# Recognition of a RelE/ParE family toxin by a minibinder

The surface covered by the binder in this study consisted of a largely acidic helical stretch and the loops beside it, one of them hydrophobic. It belonged to a type II toxin-antitoxin system RelE/ParE family toxin from Actinomycetes, and its partner was a 64-residue minibinder.

Target sequence: MERREHPEARDELREAAYWYDDREPGLGEDFYDAIDEAIARISDWPRSAPMFPDWVDSPTVRSMAVPVFPYRVLYYLADTSFVILAYAHERRKPRYWQDRLDR

Starting binder sequence: MKMEPVIKTIPIEDGLYITFILYRNRKGKYRLLVFLDEDGTPELISYKKIPEEVFERLKEKFEQ

The two are predicted to dock like this:
């Protein structure tokens, strides 16, 4: 399935990886690898992840857990692709990504 | 080789937890992460490379 992503999500991913690598060289690479595993699951099983809690608007937003790290990949399906909406740290306020959908 | 973390969370007191995460990265190295979780916010407080034998012994203890 084709992968697309919001530019804000790309920025989040880069900032998180940098933060982990700054704590320990090589940890950012582990973070990227964990993200890649989550994205591979989305690509293979796009409807397997739970829907984001209490989100009833369009598009349906799904949340895939990232292994090891306290992150979730938020995404939605569009035509023959999935669109990464956010790489959300579990600490972030729910629906902080909401305005990305208006663009 | 996929990351299949083994996770152990220890309650310290109300709202305060320590989480140990054991995993093997794509380069085959065994790692231990330790998060301090206060009110649902995990903070990474330790990161260690560990030998395979230590990893397996910890995994057995965590899965009991």
């Amino acid at each position: 399935m084709e992968r697309r992503e919001h530019p804000e999500a790309r920025d989040e991913l880069r900032e998180a990886a940098y933060w982990y690598d700054d704590r320990e060289p090589g940890l950012g690479e582990d973070f990227y690898d964990a993200i890649d595993e989550a994205i591979a699951r989305i690509s293979d099983w796009p409807r397997s992840a739970p829907m984001f809690p209490d989100w009833v608007d369009s598009p349906t937003v799904r949340s895939m857990a990232v292994p090891v790290f306290p992150y979730r990949v938020l995404y939605y399906l569009a035509d023959t692709s999935f669109v990464i909406l956010a790489y959300a740290h579990e600490r972030r306020k729910p629906r902080y990504w909401q305005d990305r959908l208006d663009r | 080789m996929k990351m299949e973390p083994v996770i152990k969370t220890i309650p310290i007191e109300d709202g305060l937890y320590i989480t140990f995460i054991l995993y093997r990265n794509r380069k085959g190295k065994y790692r231990l992460l330790v998060f301090l979780d206060e009110d649902g916010t995990p903070e990474l407080i330790s990161y260690k490379k560990i030998p395979e034998e230590v990893f397996e012994r910890l995994k057995e203890k965590f899965e009991q």

At the outset, binder Tyr23 and Asn25 hydrogen-bonded to target Asp30, while binder Arg26 and Lys27 formed salt bridges with target Asp33 and Glu29. Binder Met3, Pro5, Ile21 and Tyr23 gathered around target Val68, and binder Phe35 and Pro42 met target Pro70. Along the binder's fourth strand, Thr41, Leu44 and Tyr47 reached target Arg91, Tyr20 and Glu24, respectively.

All structures and effects were computed rather than measured, with outcomes drawn from comparisons of predicted interfaces. Each round mutated the working design, meaning the best binder so far, and was judged against it.

## Round 1: Tyr23Phe and Phe35Tyr

With Tyr23Phe and Phe35Tyr, the binder was expected to bind less tightly. Phe23, on the second strand, still lay against target Asp30 and Val68 but lacked the hydroxyl to bond with the aspartate. Tyr35, on the third, gained a hydrogen bond to the backbone of target Val68, and binder Tyr47 gained one to Asp30. These apparently did not compensate, although binder Met3 also lost packing.

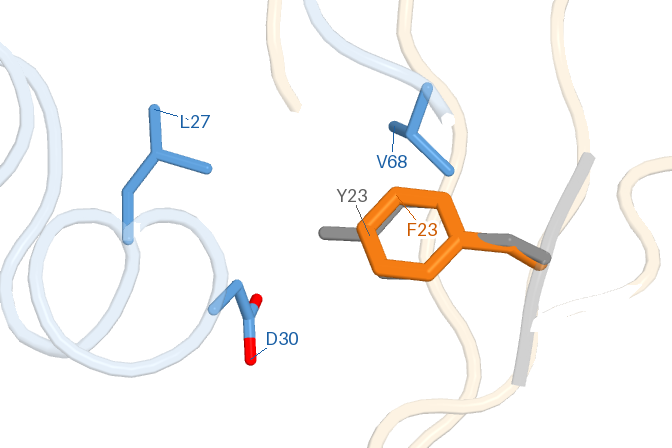
Tyr23Phe beside target Leu27, Asp30 and Val68, with the old side chain gray, the new one orange and target residues blue. In every panel, a dashed line is a polar contact in that particular model; the description keeps to bonds found in a majority of the models.

## Round 2: Arg26Ala and Leu33Phe

Carrying Arg26Ala and Leu33Phe, the modeled complex appeared less stable than that of the working design. Alanine removed a binder loop's salt bridge to target Asp33. On the third strand, Phe33 pressed against target Leu27, Val68 and Phe69, which leucine had only grazed, and the binder shifted position. Either the missing charge or the added bulk could have been responsible.

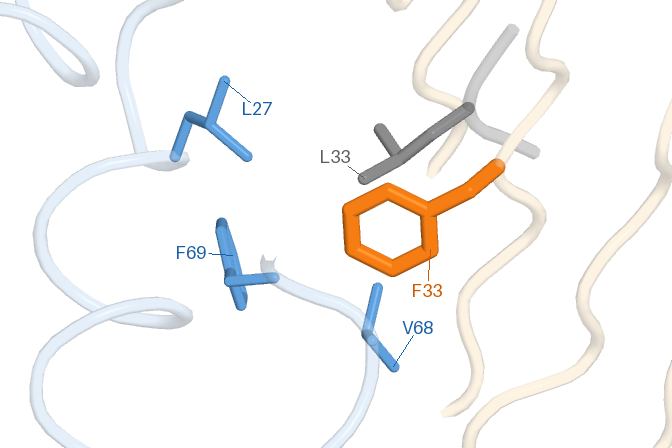
Leu33Phe with target Leu27, Val68 and Phe69.

## Round 3: Tyr23His and Thr41Glu

Once the binder took on Tyr23His and Thr41Glu, its engagement with the target was predicted to be severely impaired. Tyr23 had hydrogen-bonded to target Asp30, and Thr41 to target Arg91. Glutamate might seem a natural partner for that arginine, but the variant could not be placed reliably on the target, leaving no new contacts to interpret.

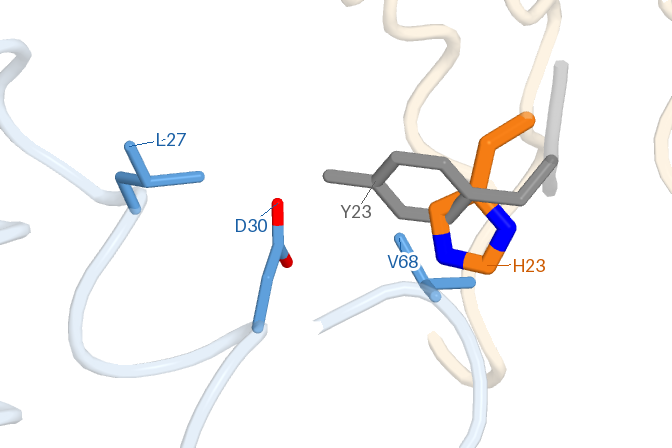
Tyr23His with target Leu27, Asp30 and Val68.

## Round 4: Asn25His and Arg26Lys

The modeled complex suggested that Asn25His and Arg26Lys loosened binding. Both loop residues remained engaged: His25 hydrogen-bonded to target Asp33 as well as Asp30, and Lys26 preserved the salt bridge to Asp33. The contacts did not explain the decline.

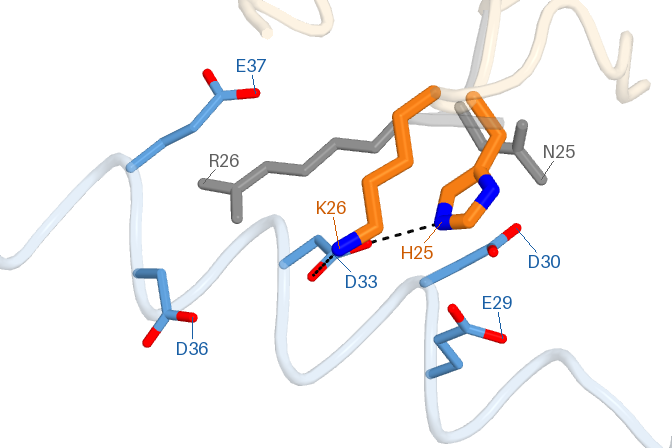
Asn25His and Arg26Lys with target Glu29, Asp30, Asp33, Asp36 and Glu37.

## Round 5: Lys2Met and Tyr47Phe

Introducing Lys2Met and Tyr47Phe left the predicted affinity about unchanged. Met2 settled against target Asp33, Ala34 and Glu37 and made a backbone hydrogen bond to Glu37, while binder Met3 lost that bond and some packing. One methionine seemed largely to replace the other. Phe47 kept the contact with target Glu24 and added Leu27. The starting sequence remained the working design.

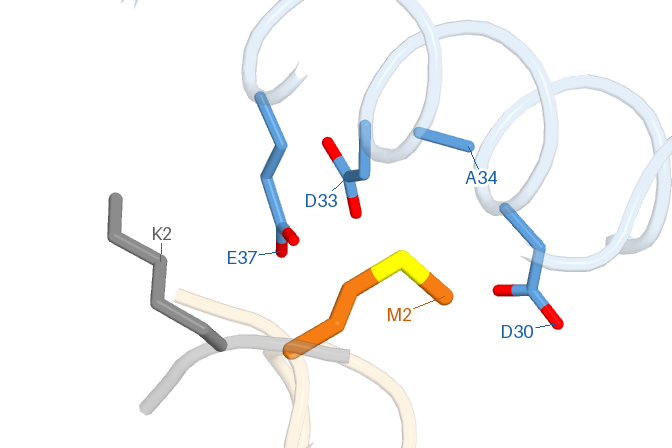
Lys2Met with target Asp30, Asp33, Ala34 and Glu37.

## Round 6: Pro5Tyr and Tyr47Ala

With Pro5Tyr and Tyr47Ala, the binder was expected to bind far more tightly, and this variant became the working design. In the binder's N-terminal loop, Tyr5 covered target Pro67 as well as Val68, a nonpolar surface suited to an aromatic ring. Ala47 scarcely reached target Glu24, against which tyrosine had rested.

Elsewhere, binder Arg31 gained a hydrogen bond to the backbone of target Pro25, and binder Leu44 a backbone hydrogen bond to target Arg23. Removing a bulky ring may have let this edge seat better, but the two mutations' contributions could not be separated.

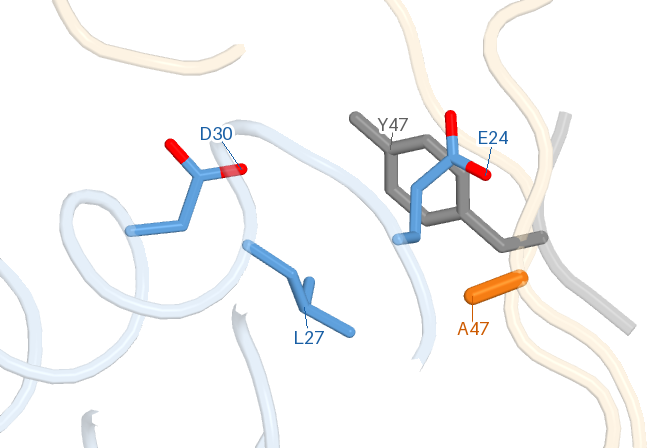
Tyr47Ala with target Glu24, Leu27 and Asp30.

## Round 7: Met3Ile and Arg26Val

Carrying Met3Ile and Arg26Val, the predicted complex appeared about as stable as before, and the pair was not kept. Ile3 lay against target Asp33 and Ala34 without methionine's backbone hydrogen bond to Glu37. Val26 still touched target Asp33 but could not form a salt bridge, suggesting that the bridge was dispensable here or that isoleucine offset its loss.

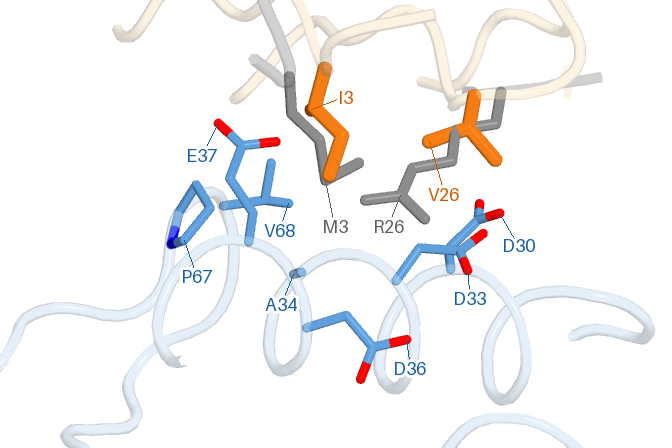
Met3Ile and Arg26Val with target residues including Asp33, Ala34 and Glu37.

## Round 8: Tyr23Glu and Arg31Gln

When the binder took on Tyr23Glu and Arg31Gln, its computed engagement was greatly impaired. No dependable binding arrangement emerged. Arg31, on the third strand, had formed salt bridges with target Glu24 and Asp30, and Tyr23 had donated a hydrogen bond to Asp30. Removing a positive charge while adding a negative one probably set the binder at odds with this acidic patch.

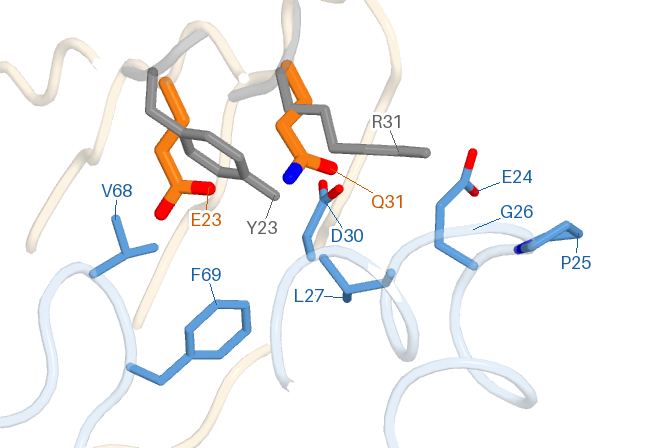
Tyr23Glu and Arg31Gln laid onto the earlier design's pose, with target residues including Glu24, Pro25, Asp30 and Val68.

## Round 9: Met3Trp and Asn25Lys

Modeling suggested that Met3Trp and Asn25Lys loosened binding substantially. Trp3 spread from the target's helix to its Pro67 and Val68 but gave up the backbone hydrogen bond to Glu37. Lys25 traded a hydrogen bond to target Asp30 for salt bridges with Asp30 and Asp33, while binder Arg26 and Lys27 lost theirs. The new interactions may have come at the expense of better-placed ones.

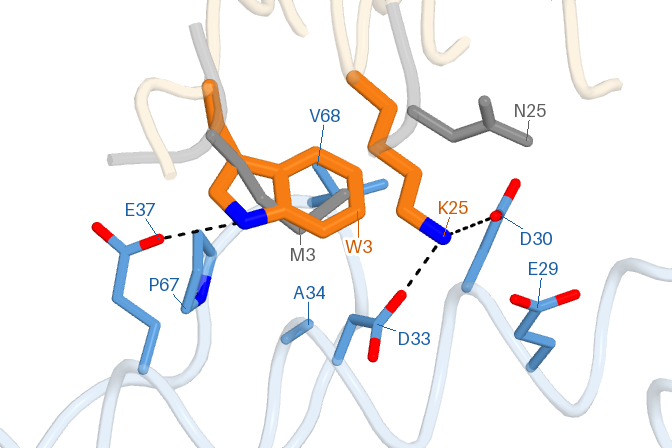
Met3Trp and Asn25Lys with target Glu29, Asp30, Asp33, Ala34, Glu37, Pro67 and Val68.

## Round 10: Met3His and Leu33Phe

Introducing Met3His and Leu33Phe decreased the predicted affinity. His3 hydrogen-bonded to target Glu37 and touched Asp33 instead of Ala34. Phe33 again reached beyond target Leu27 to Val68 and Phe69, but binder Tyr23 lost its bond to target Asp30, and binder Leu44 its contact with target Trp19. Both Phe33 variants thus fared worse, hinting that the ring disturbed neighboring interactions.

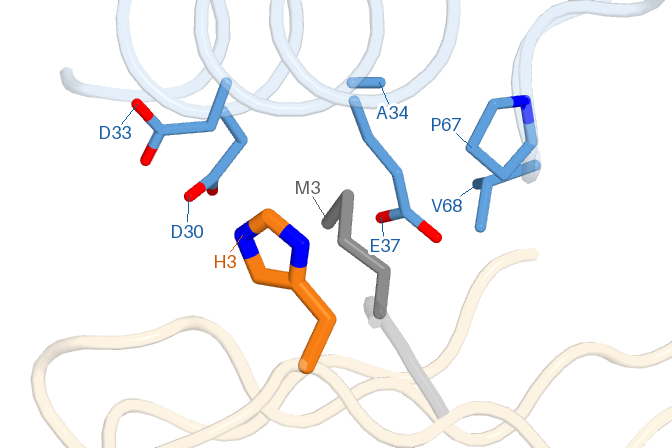
Met3His with target residues including Asp33, Ala34 and Glu37.

## Round 11: Met3Ile and Leu44Thr

With Met3Ile and Leu44Thr, the binder was expected to bind much less tightly. Leu44 had rested on target Trp19 and Tyr20, whereas the shorter, more polar threonine only brushed Trp19 and Arg23. Ile3 kept its packing on target Ala34 and Glu37, but hydrogen bonds to target Arg23, Pro25 and Glu37 disappeared. Uncovering the aromatic pair was a plausible cause, though not an isolated one.

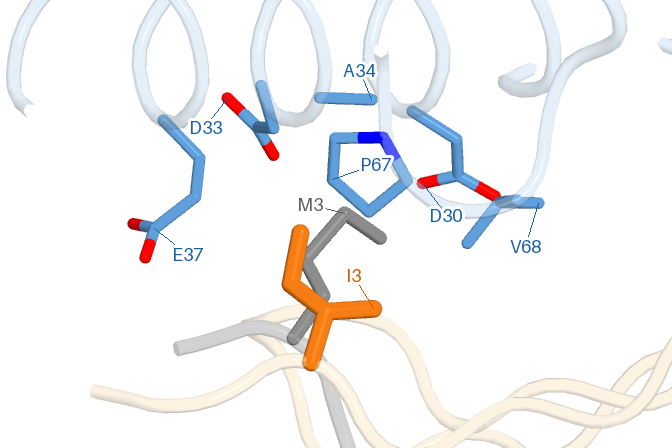
Met3Ile with target Asp30, Asp33, Ala34, Glu37, Pro67 and Val68.

## Round 12: Tyr5Phe and Ala47His

Carrying Tyr5Phe and Ala47His, the modeled complex appeared less stable. Phe5 covered target Pro67 and Val68 as tyrosine had. His47 met target Arg23 and hydrogen-bonded to Glu24, yet binder Leu44 lost its backbone bond to Arg23. This fitted the idea that bulk at position 47 hindered seating, without excluding a role for the Tyr5 hydroxyl.

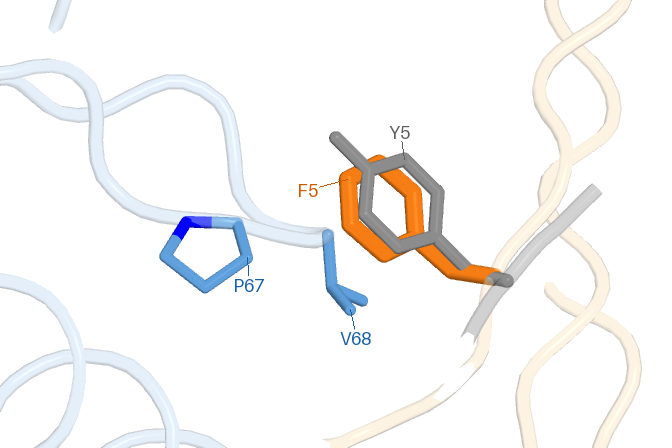
Tyr5Phe with target Pro67 and Val68.

## Round 13: Lys2Gln and Leu44Met

After the binder took on Lys2Gln and Leu44Met, its engagement was predicted to weaken. Gln2 made fuller contact with target Glu37, and Met44 reached target Leu27 as well as Trp19 and Tyr20. However, the backbone bond to target Arg23 vanished, and binder Pro42 left target Pro70. Flexible methionine may have positioned the fourth strand less well than branched leucine.

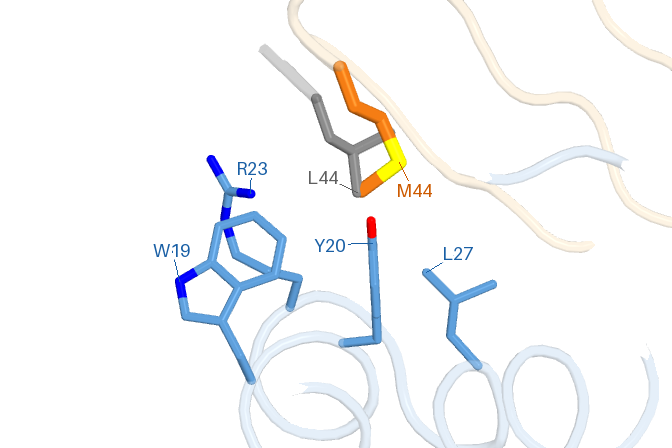
Leu44Met with target Trp19, Tyr20, Arg23 and Leu27.

## Round 14: Met1Arg and Met3Ile

The modeled complex suggested that Met1Arg and Met3Ile tightened binding, and both entered the working design. Ile3 added target Asp33 to the contacts with Ala34 and Glu37, this time retaining the backbone hydrogen bond. Arg1, like methionine, hardly touched target Glu37, although its charge may have suited the acidic surroundings. Met3Ile had earlier accompanied both a neutral result and a large loss, so it could not be credited alone.

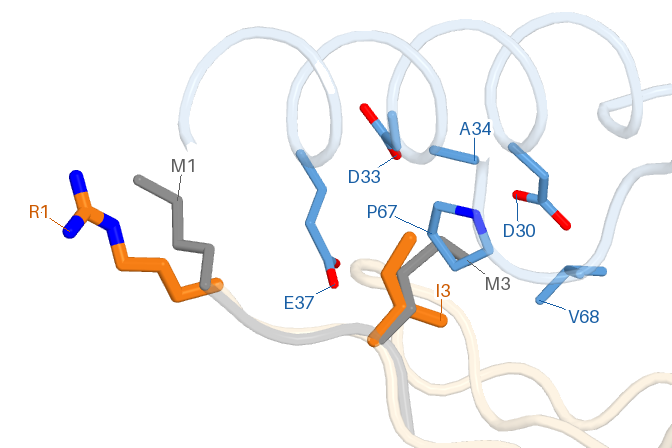
Met3Ile and Met1Arg with target residues including Asp33, Ala34 and Glu37.

## Round 15: Tyr23Phe and Phe35Tyr

Introducing Tyr23Phe and Phe35Tyr into the new working design sharply decreased its predicted affinity. The hydrogen bond from position 23 to target Asp30 was lost again. Unlike in round 1, Tyr35 touched target Pro70 without bonding to Val68, and the binder had no Tyr47 to offer Asp30 another hydroxyl. Binder Lys2 also approached the like charge of target Arg41. Any of these differences might have deepened the loss.

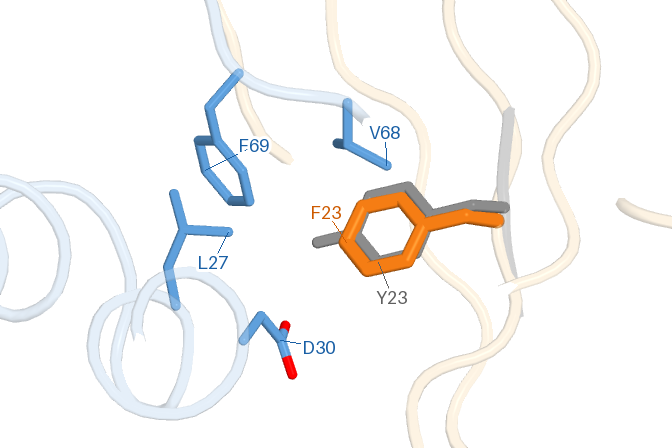
Tyr23Phe with target Leu27, Asp30, Val68 and Phe69.

## Round 16: Tyr23Phe and Pro42Ile

With Tyr23Phe and Pro42Ile, weaker binding was expected. Ile42 kept the contact with target Pro70 and reached Arg91, which binder Thr41 no longer rested against. Phe23 once more retained the packing but not the bond to target Asp30. The recurring decline with different partner mutations pointed toward the missing hydroxyl, although Tyr23Phe was never tested alone.

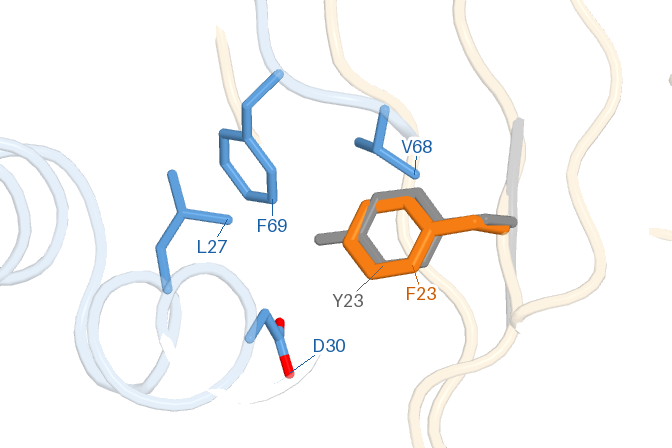
Tyr23Phe among target Leu27, Asp30, Val68 and Phe69.

## Round 17: Arg26Tyr and Phe35Ile

Carrying Arg26Tyr and Phe35Ile, the computed complex appeared far less stable. Tyr26 exchanged the salt bridge with target Asp33 for a hydrogen bond to Glu37. Ile35 made no lasting contact where phenylalanine had met target Pro70, and binder Pro42 and Thr41 lost their packing on target Pro70 and Arg91. Since losing the salt bridge had been tolerated in round 7, the loss of this cluster seemed the likelier explanation.

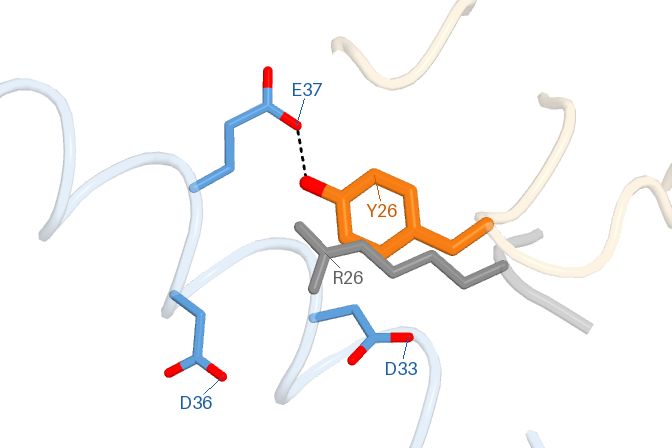
Arg26Tyr with target Asp33, Asp36 and Glu37.

## The final design: Met1Arg, Met3Ile, Pro5Tyr and Tyr47Ala

The best design overall came from round 14 and retained the mutations of round 6. Its interface was confidently modeled, and it was predicted to bind far better than the starting binder.

Final binder sequence: RKIEYVIKTIPIEDGLYITFILYRNRKGKYRLLVFLDEDGTPELISAKKIPEEVFERLKEKFEQ

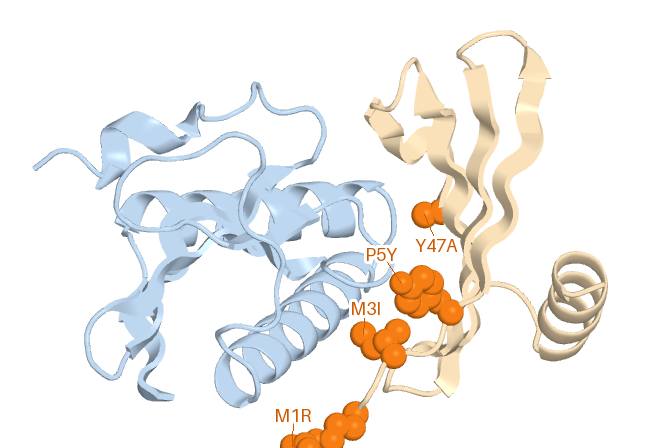
The whole final complex, with the target pale blue, the binder pale orange and the side chains that differ from the start as orange spheres.

## What the target asked of a binder

At the target's acidic helix, the predictions favored hydrogen-bond donors and positive charge. Binder Tyr23, Asn25 and Arg31 converged on target Asp30, with Arg31 also reaching target Glu24. Binder Lys27 and Arg26 paired with target Glu29 and Asp33, although Arg26 seemed replaceable in one setting.

Around this polar center, the favored design had nonpolar contacts of suitable size: binder Ile3 on target Ala34, Tyr5 and Ile21 on target Val68, Leu33 on target Leu27, Phe35 and Pro42 on target Pro70, and Leu44 on target Trp19 and Tyr20. It also had a small residue at position 47, arginine at position 1 and a salt bridge from Glu43 to target Arg91.

Because mutations came in pairs, these preferences remained inferences. The predictions argued against replacing binder Tyr23, Asn25, Phe35 or Leu44 with the alternatives tried, and against adding rings at binder positions 3, 33 or 47. They favored keeping the Asp30 network and its surrounding packing intact over gaining new contacts at their expense.